# A nanobody against a DUF1311 domain, change by change

The starting design was a 120-residue nanobody set against a helical surface of its target, a DUF1311 domain-containing protein from Alphaproteobacteria. All structures and outcomes here were computed rather than measured, so real binding may differ.

Target: MFATLVGLVGLAPAAWADDCANASDQATMNECADKSLKASDTELNTLYKQIEARLKDDQDTTKLLIAAQKAWIAFRDAECDFSAAGVTGGTAYPMIVLLCRDNLTQNRVKDFKGYLSCQEGDLSCPLPPVN

Starting design: EVQLVESGGGLVQAGGSLRLSCAASGFTVSLTDMYWYRQAPGKEREWVAAIDVDGETNYADSVKGRFTISRDNSKNTVYLQMNSLKPEDTAVYYCNVLAFVGVTSLRLYWGQGTQVTVSS

In silico complex, binder last:
Amino acid sequence: MFATLVGLVGLAPAAWADDCANASDQATMNECADKSLKASDTELNTLYKQIEARLKDDQDTTKLLIAAQKAWIAFRDAECDFSAAGVTGGTAYPMIVLLCRDNLTQNRVKDFKGYLSCQEGDLSCPLPPVN
Amino acid sequence: EVQLVESGGGLVQAGGSLRLSCAASGFTVSLTDMYWYRQAPGKEREWVAAIDVDGETNYADSVKGRFTISRDNSKNTVYLQMNSLKPEDTAVYYCNVLAFVGVTSLRLYWGQGTQVTVSS
Repeated sequence: MFATLVGLVGLAPAAWADDCANASDQATMNECADKSLKASDTELNTLYKQIEARLKDDQDTTKLLIAAQKAWIAFRDAECDFSAAGVTGGTAYPMIVLLCRDNLTQNRVKDFKGYLSCQEGDLSCPLPPVN
Repeated sequence: EVQLVESGGGLVQAGGSLRLSCAASGFTVSLTDMYWYRQAPGKEREWVAAIDVDGETNYADSVKGRFTISRDNSKNTVYLQMNSLKPEDTAVYYCNVLAFVGVTSLRLYWGQGTQVTVSS
């Protein structure tokens, strides 16, 4: 049952009447996974731009951010190919890959939110304080 | 939007020199690896030179010592200085970049290319 997985992605619970909570056919489940991934992709892009802006005067740290993000893309793609290997060629394969990518993207969103909300004196914060 | 525009190609006699330019927009050349490739008639596209984010350069064996890749960050432009040109260097020259499409995808962008013809 796919409704549990959609509900786990941390999207707004007020979407109770979400068609995806009640999806029972594979085509609808695939579409619902794609929607969730598009939402987390959009959120990640927004957060990345905020981080980039905080680093506008720090080209060296910006290079590290870019390298980390390229590596994350490579990891996400390889991991999701690996984790979906058992269903290659099945009708659920697109959904399984999309859900895997969505989960990893939501984890990256959480990481970026952490960087943007670092407290003063946090030695593990890569971003300068907000002006 | 990422764009690459090559220029500086032309006809030159063997032993001569040319300087190619790759004007970039939509990204910052100093923050990414930049590459030159070439494609001779009837052949596959081949790598020629690279400059990485740290300014380190690398070259194909066939051009080592004759070609120099560089960049001017103030102009957001990459160059290929080609000396001691040989007829075998005749090709369309392309620059390229692997750049973000959003932050969850990478895309390989190519310029339109510039023709270099080396006559014997």

Residues are numbered sequentially along each chain, not by an antibody scheme.

The binder's CDR3 loop supplied most of the interface. Phe100 lay against target Ile66, Gln69, Lys70 and Ile73, and Leu106 shared the last two. Val103 nestled among target Leu44, Asn45, Tyr48 and Gln69, while Thr104 reached target Asp41, Trp72 and Arg76. In CDR1, Leu31 rested on target Gln59, Thr62, Lys63 and Ile66, and Ser30 hydrogen-bonded to that glutamine. In CDR2, the Val53 backbone bonded to target Lys63.

Each step began from the best design so far, called the parent.

## Around target Lys70

Step 1 was F100Y, and the variant was predicted to perform far worse than the parent. Tyrosine added only a hydroxyl to the ring that had covered target Ile66, Gln69, Lys70 and Ile73. That group may have lacked room or a polar partner, but the variant could not be placed reliably, leaving the cause uncertain.

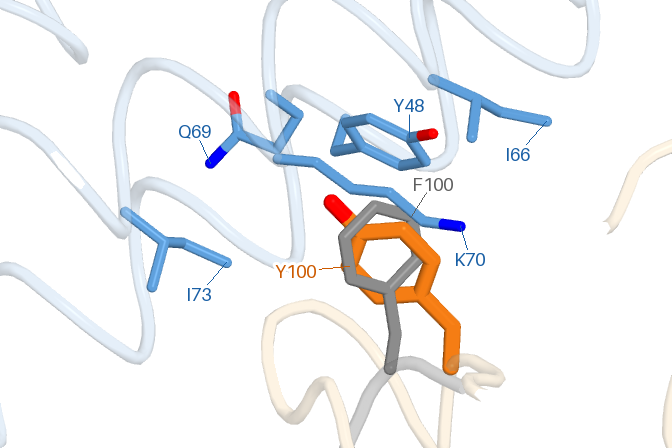
F100Y laid onto the parent's pose, with the old side chain gray, the new one orange, and target Tyr48, Ile66, Gln69, Lys70 and Ile73 blue. Here and below, any dashes link polar atoms that lie close in one sampled model; a bond that most other predictions lack is treated as absent in the text.

The takeaway for step 2, T32E in CDR1, was that predicted binding improved. Thr32 had only grazed target Lys70, whereas the longer, negatively charged glutamate formed a salt bridge with it, the likely source of the gain. This variant became the parent.

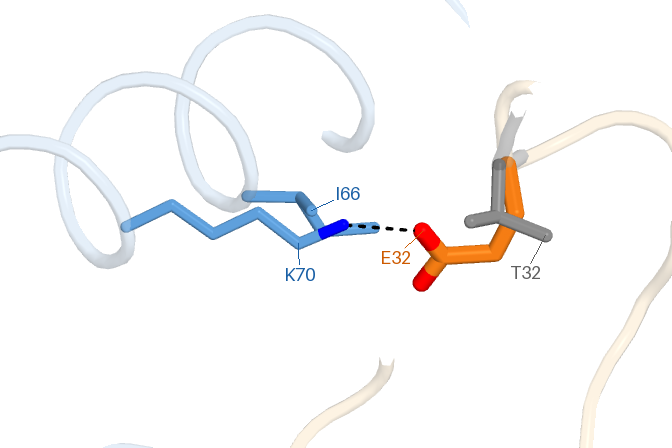
T32E beside target Ile66 and Lys70.

## CDR3 near target Asn45 and Asp41

Step 3's S30R+G102D+L106F variant was predicted to bind about as well as the parent, which was retained. Arg30 brought a positive charge close to target Lys63, Asp102 leaned on target Asn45, and Phe106 kept leucine's partners. Elsewhere, binder Asp54 gained a salt bridge to target Lys63, while binder Thr104 lost its hydrogen bond to target Asp41 and its contact with target Trp72. Gains and losses may have cancelled.

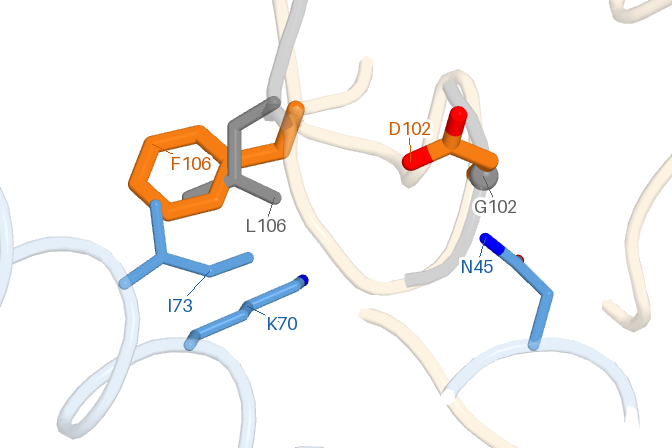
L106F and G102D with target Asn45, Lys70 and Ile73.

For G102S, in step 4, the computed effect was an increase in binding, and the serine was carried forward. Both residues merely brushed target Asn45, so the contacts did not explain the gain. Serine allows fewer backbone shapes than glycine and may have steadied the loop.

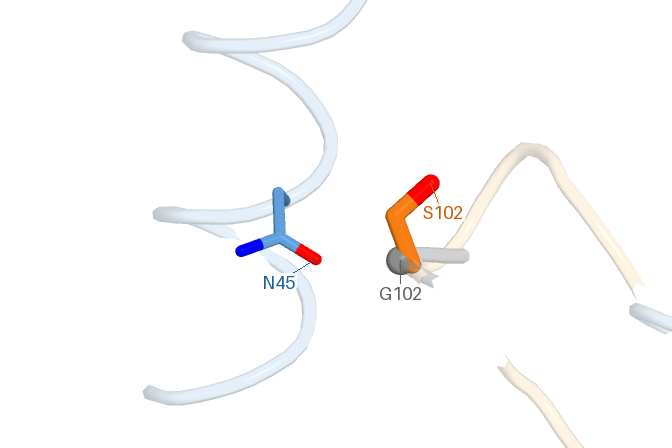
G102S next to target Asn45.

Step 5 tried T104G, which performed worse than the parent in the prediction. Glycine preserved the backbone hydrogen bond to target Arg76, but gave up the hydrogen bond to target Asp41 and the packing against target Asp41 and Trp72. The backbone alone apparently could not make up for the missing side chain.

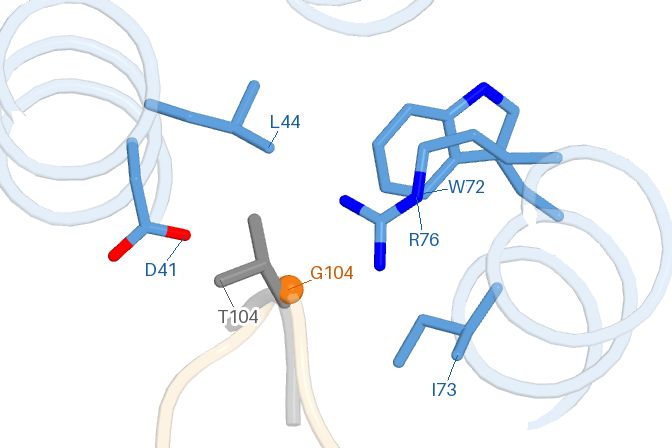
T104G with target Asp41, Trp72 and Arg76.

## CDR3 side chains along the helices

Step 6 combined F100L+S102N+S105N, and predicted binding deteriorated. Of the phenylalanine's partners, Leu100 held only target Gln69. The new asparagines, like the serines before them, hardly met the target, and binder Thr104 lost its hydrogen bond to target Asp41. Removing the ring was a plausible cause, though the changes were not separated.

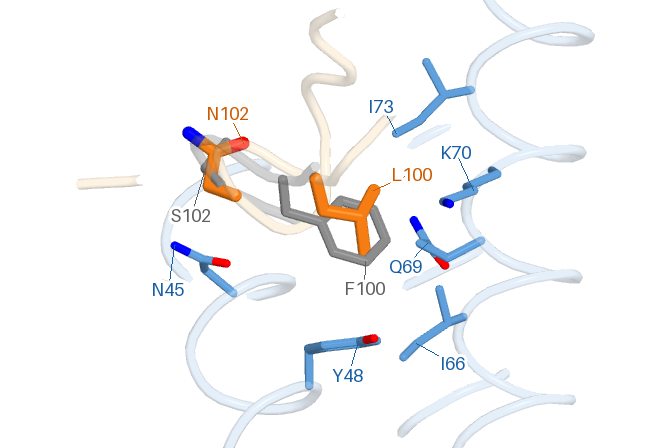
F100L and S102N with target Asn45, Ile66, Gln69, Lys70 and Ile73.

The F100I variant of step 7 was expected to bind far worse. Isoleucine still met target Ile66, Gln69 and Lys70, but no longer reached target Ile73. Being hydrophobic seemed insufficient here, perhaps because a short, branched side chain cannot span the surface that a flat ring covers.

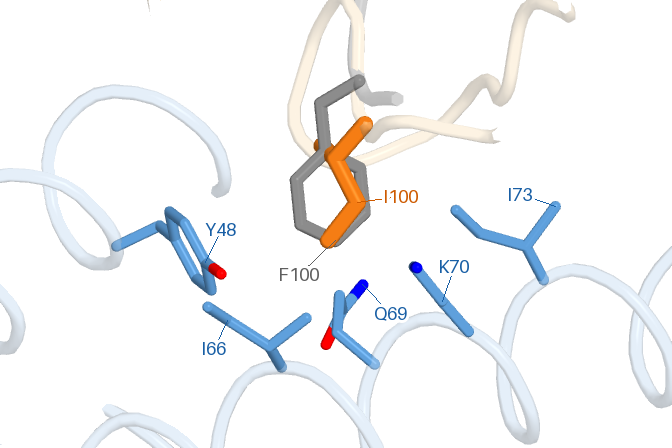
F100I facing target Ile66, Gln69, Lys70 and Ile73.

For T104V, in step 8, the computed shift in binding was essentially nil, and the parent kept threonine. Valine has nearly the same shape, with a methyl in place of the hydroxyl. It lost the hydrogen bond to target Asp41, yet still pressed against target Asp41 and Trp72 and kept the backbone bond to target Arg76. Alongside T104G, this suggested that filling the space mattered more than the hydroxyl.

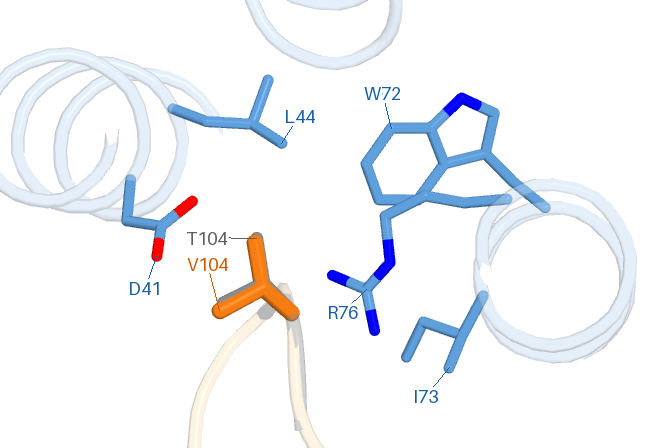
T104V with target Asp41, Trp72 and Arg76.

## The flanks and centre of CDR3

Step 9 introduced S30G+L98E+L108N, which was modelled as performing better than the parent and replaced it. Gly30 gave up serine's hydrogen bond to target Gln59 and only skimmed target Lys63. Glu98 made the same backbone bond to target Lys70 as leucine had, and position 108 had no lasting contact before or after. These contacts did not account for the gain, and no single change could be credited.

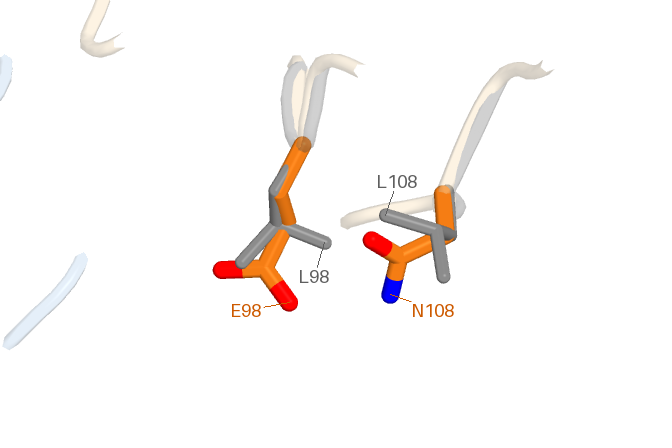
L98E and L108N, with no target residue close enough to be drawn.

With F100N, in step 10, predicted binding deteriorated sharply. The small, polar asparagine made only glancing contact with target Tyr48 and Lys70, where phenylalanine had lain broadly across the helix. The loss of that nonpolar cover probably explained the drop.

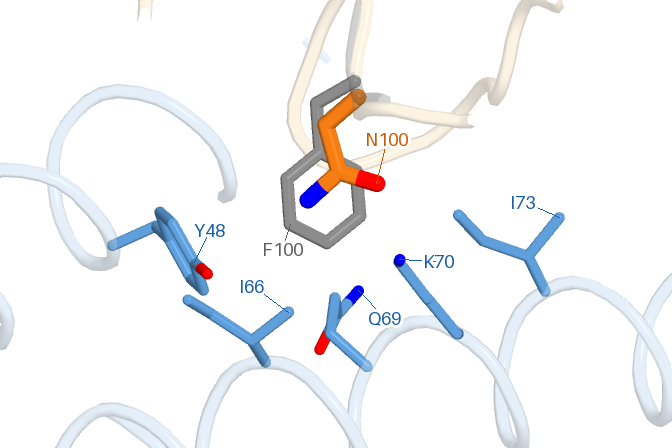
F100N with target Tyr48, Ile66, Gln69, Lys70 and Ile73.

## Loop contacts at target Lys63, Lys70 and Asn45

Step 11's E32D+V53I+V101K variant was expected to bind less well than the parent. Asp32 maintained the salt bridge to target Lys70, and Lys101, like the valine it replaced, found no consistent partner. Ile53 still rested against target Lys63 but lacked valine's backbone hydrogen bond to it. That was the clearest local loss, although this step alone could not assign the cause.

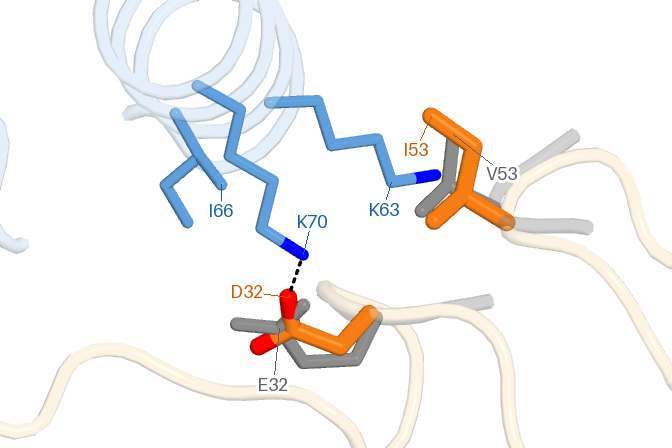
E32D and V53I near target Lys63, Ile66 and Lys70.

For S102G, in step 12, the computed effect was a decrease in binding. Contact with target Asn45 stayed marginal either way. The reversal agreed with step 4, again suggesting that serine acted through the loop's shape or flexibility.

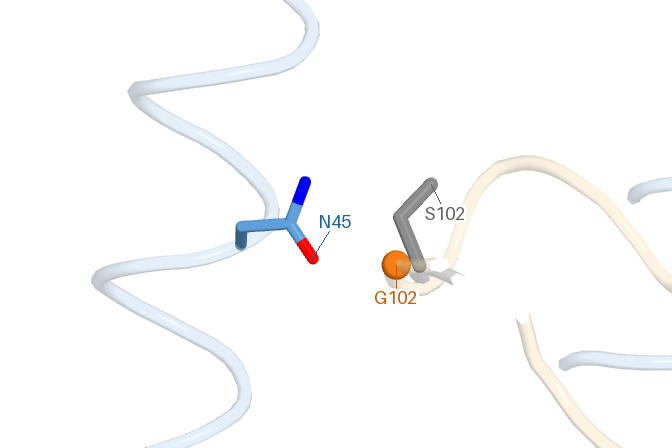
S102G next to target Asn45.

Step 13 made another reversal, E98L, predicted to perform on par with the parent, so Glu98 stayed. The hydrogen bond to target Lys70 came from the backbone and survived the swap. The gain in step 9 therefore probably owed more to S30G, L108N or both.

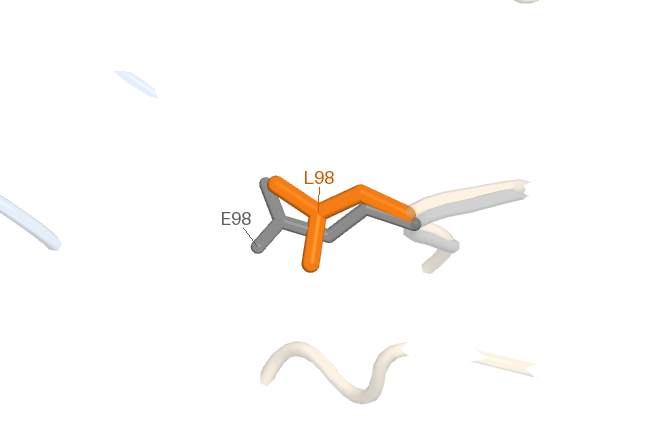
E98L, with no target residue near enough to be drawn.

The takeaway for step 14, E32N+V53I+E56K, was a steep fall in predicted binding. Neutral Asn32 lost the salt bridge to target Lys70, Ile53 again lacked the backbone bond to target Lys63, and position 56 had no stable contact with either charge. The fall exceeded that of step 11, which fitted a role for the acid at position 32, though E56K could also have contributed.

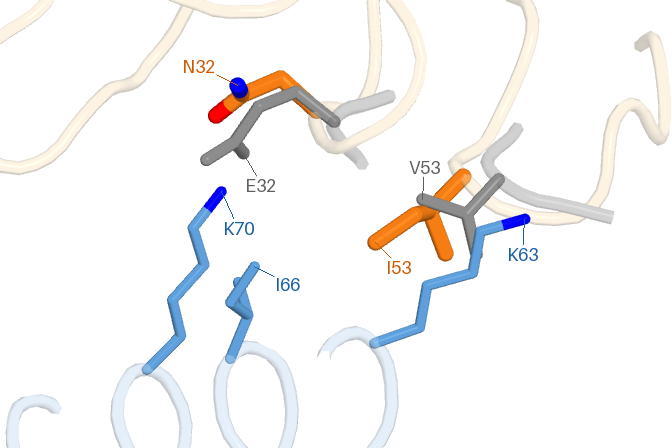
V53I and E32N near target Lys63, Ile66 and Lys70.

Step 15 tested V53I alone, and the variant was expected to bind worse. Contact with target Lys63 persisted while the backbone hydrogen bond disappeared, as in both earlier variants carrying Ile53. The extra carbon may have nudged CDR2 out of position, which would explain at least part of those earlier losses.

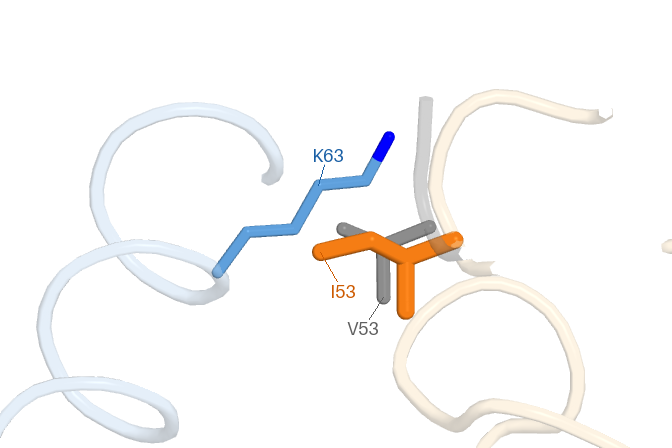
V53I beside target Lys63.

## CDR3 around target Leu44 and Ile73

For V103L+S105D+L106Y, in step 16, the computed effect was a large decrease in binding. Leu103 kept target Leu44 but traded packing against target Asn45, Tyr48 and Gln69 for target Asp41, Trp72 and Ile73, also losing the backbone bond to that glutamine. Asp105 had no regular partner, and Tyr106 retained leucine's.

Nearby, binder Phe100 exchanged target Ile66 for target Tyr48, and binder Val101 gained a backbone bond to target Lys49. Binder Thr104 lost its hydrogen bond to target Asp41 and its contact with target Trp72. The loop seemed to have shifted, possibly to fit the larger residue at 103, but that change was not isolated.

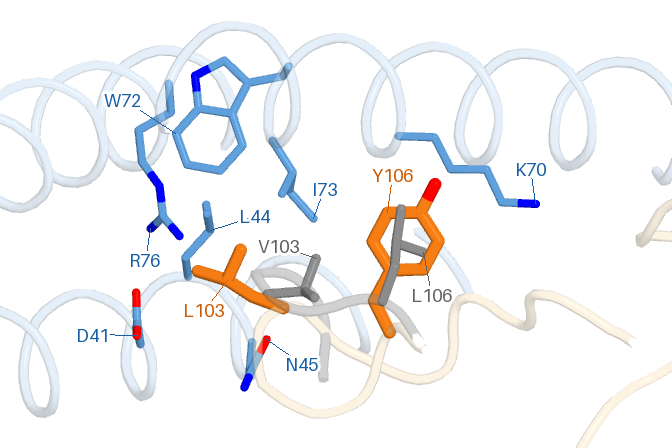
V103L and L106Y with target Asp41, Leu44, Asn45, Lys70, Trp72 and Ile73.

Step 17 was L106N, predicted to perform worse than the parent. Leucine had rested on target Lys70 and Ile73, whereas asparagine scarcely reached them, and binder Val103 stopped packing against target Gln69. Since phenylalanine and tyrosine had both kept leucine's contacts, this position appeared to need nonpolar bulk.

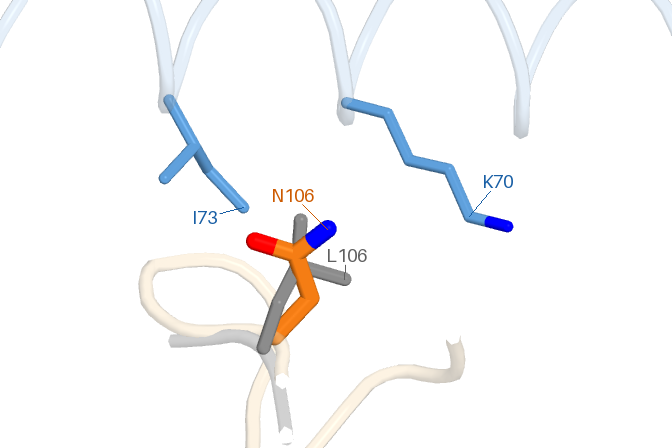
L106N beside target Lys70 and Ile73.

## The whole interface

The best design came from step 9 and carried S30G+T32E+L98E+G102S+L108N. It was predicted to bind far better than the starting design, with a confidently modelled interface.

Final design: EVQLVESGGGLVQAGGSLRLSCAASGFTVGLEDMYWYRQAPGKEREWVAAIDVDGETNYADSVKGRFTISRDNSKNTVYLQMNSLKPEDTAVYYCNVEAFVSVTSLRNYWGQGTQVTVSS

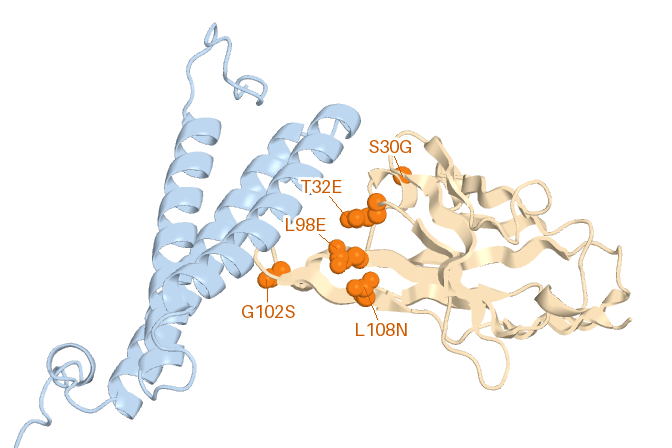
The final complex, with the target pale blue, the binder pale orange, and side chains that differ from the start as orange spheres.

The predictions favored a closely fitted CDR3: phenylalanine at 100, valine at 103, a small branched residue such as threonine or valine at 104, and a sizeable hydrophobic one at 106. The evidence for Val103 was its contacts and one combined step. They also favored serine over glycine at 102, an acid at 32 to pair with target Lys70, and valine at 53 beside target Lys63. Binder Leu31 helped carry the interface but was never varied, while position 98 accepted leucine or glutamate.

Above all, the predictions argued against replacing Phe100, even with tyrosine. They also disfavored glycine at 104, asparagine at 106 and isoleucine at 53.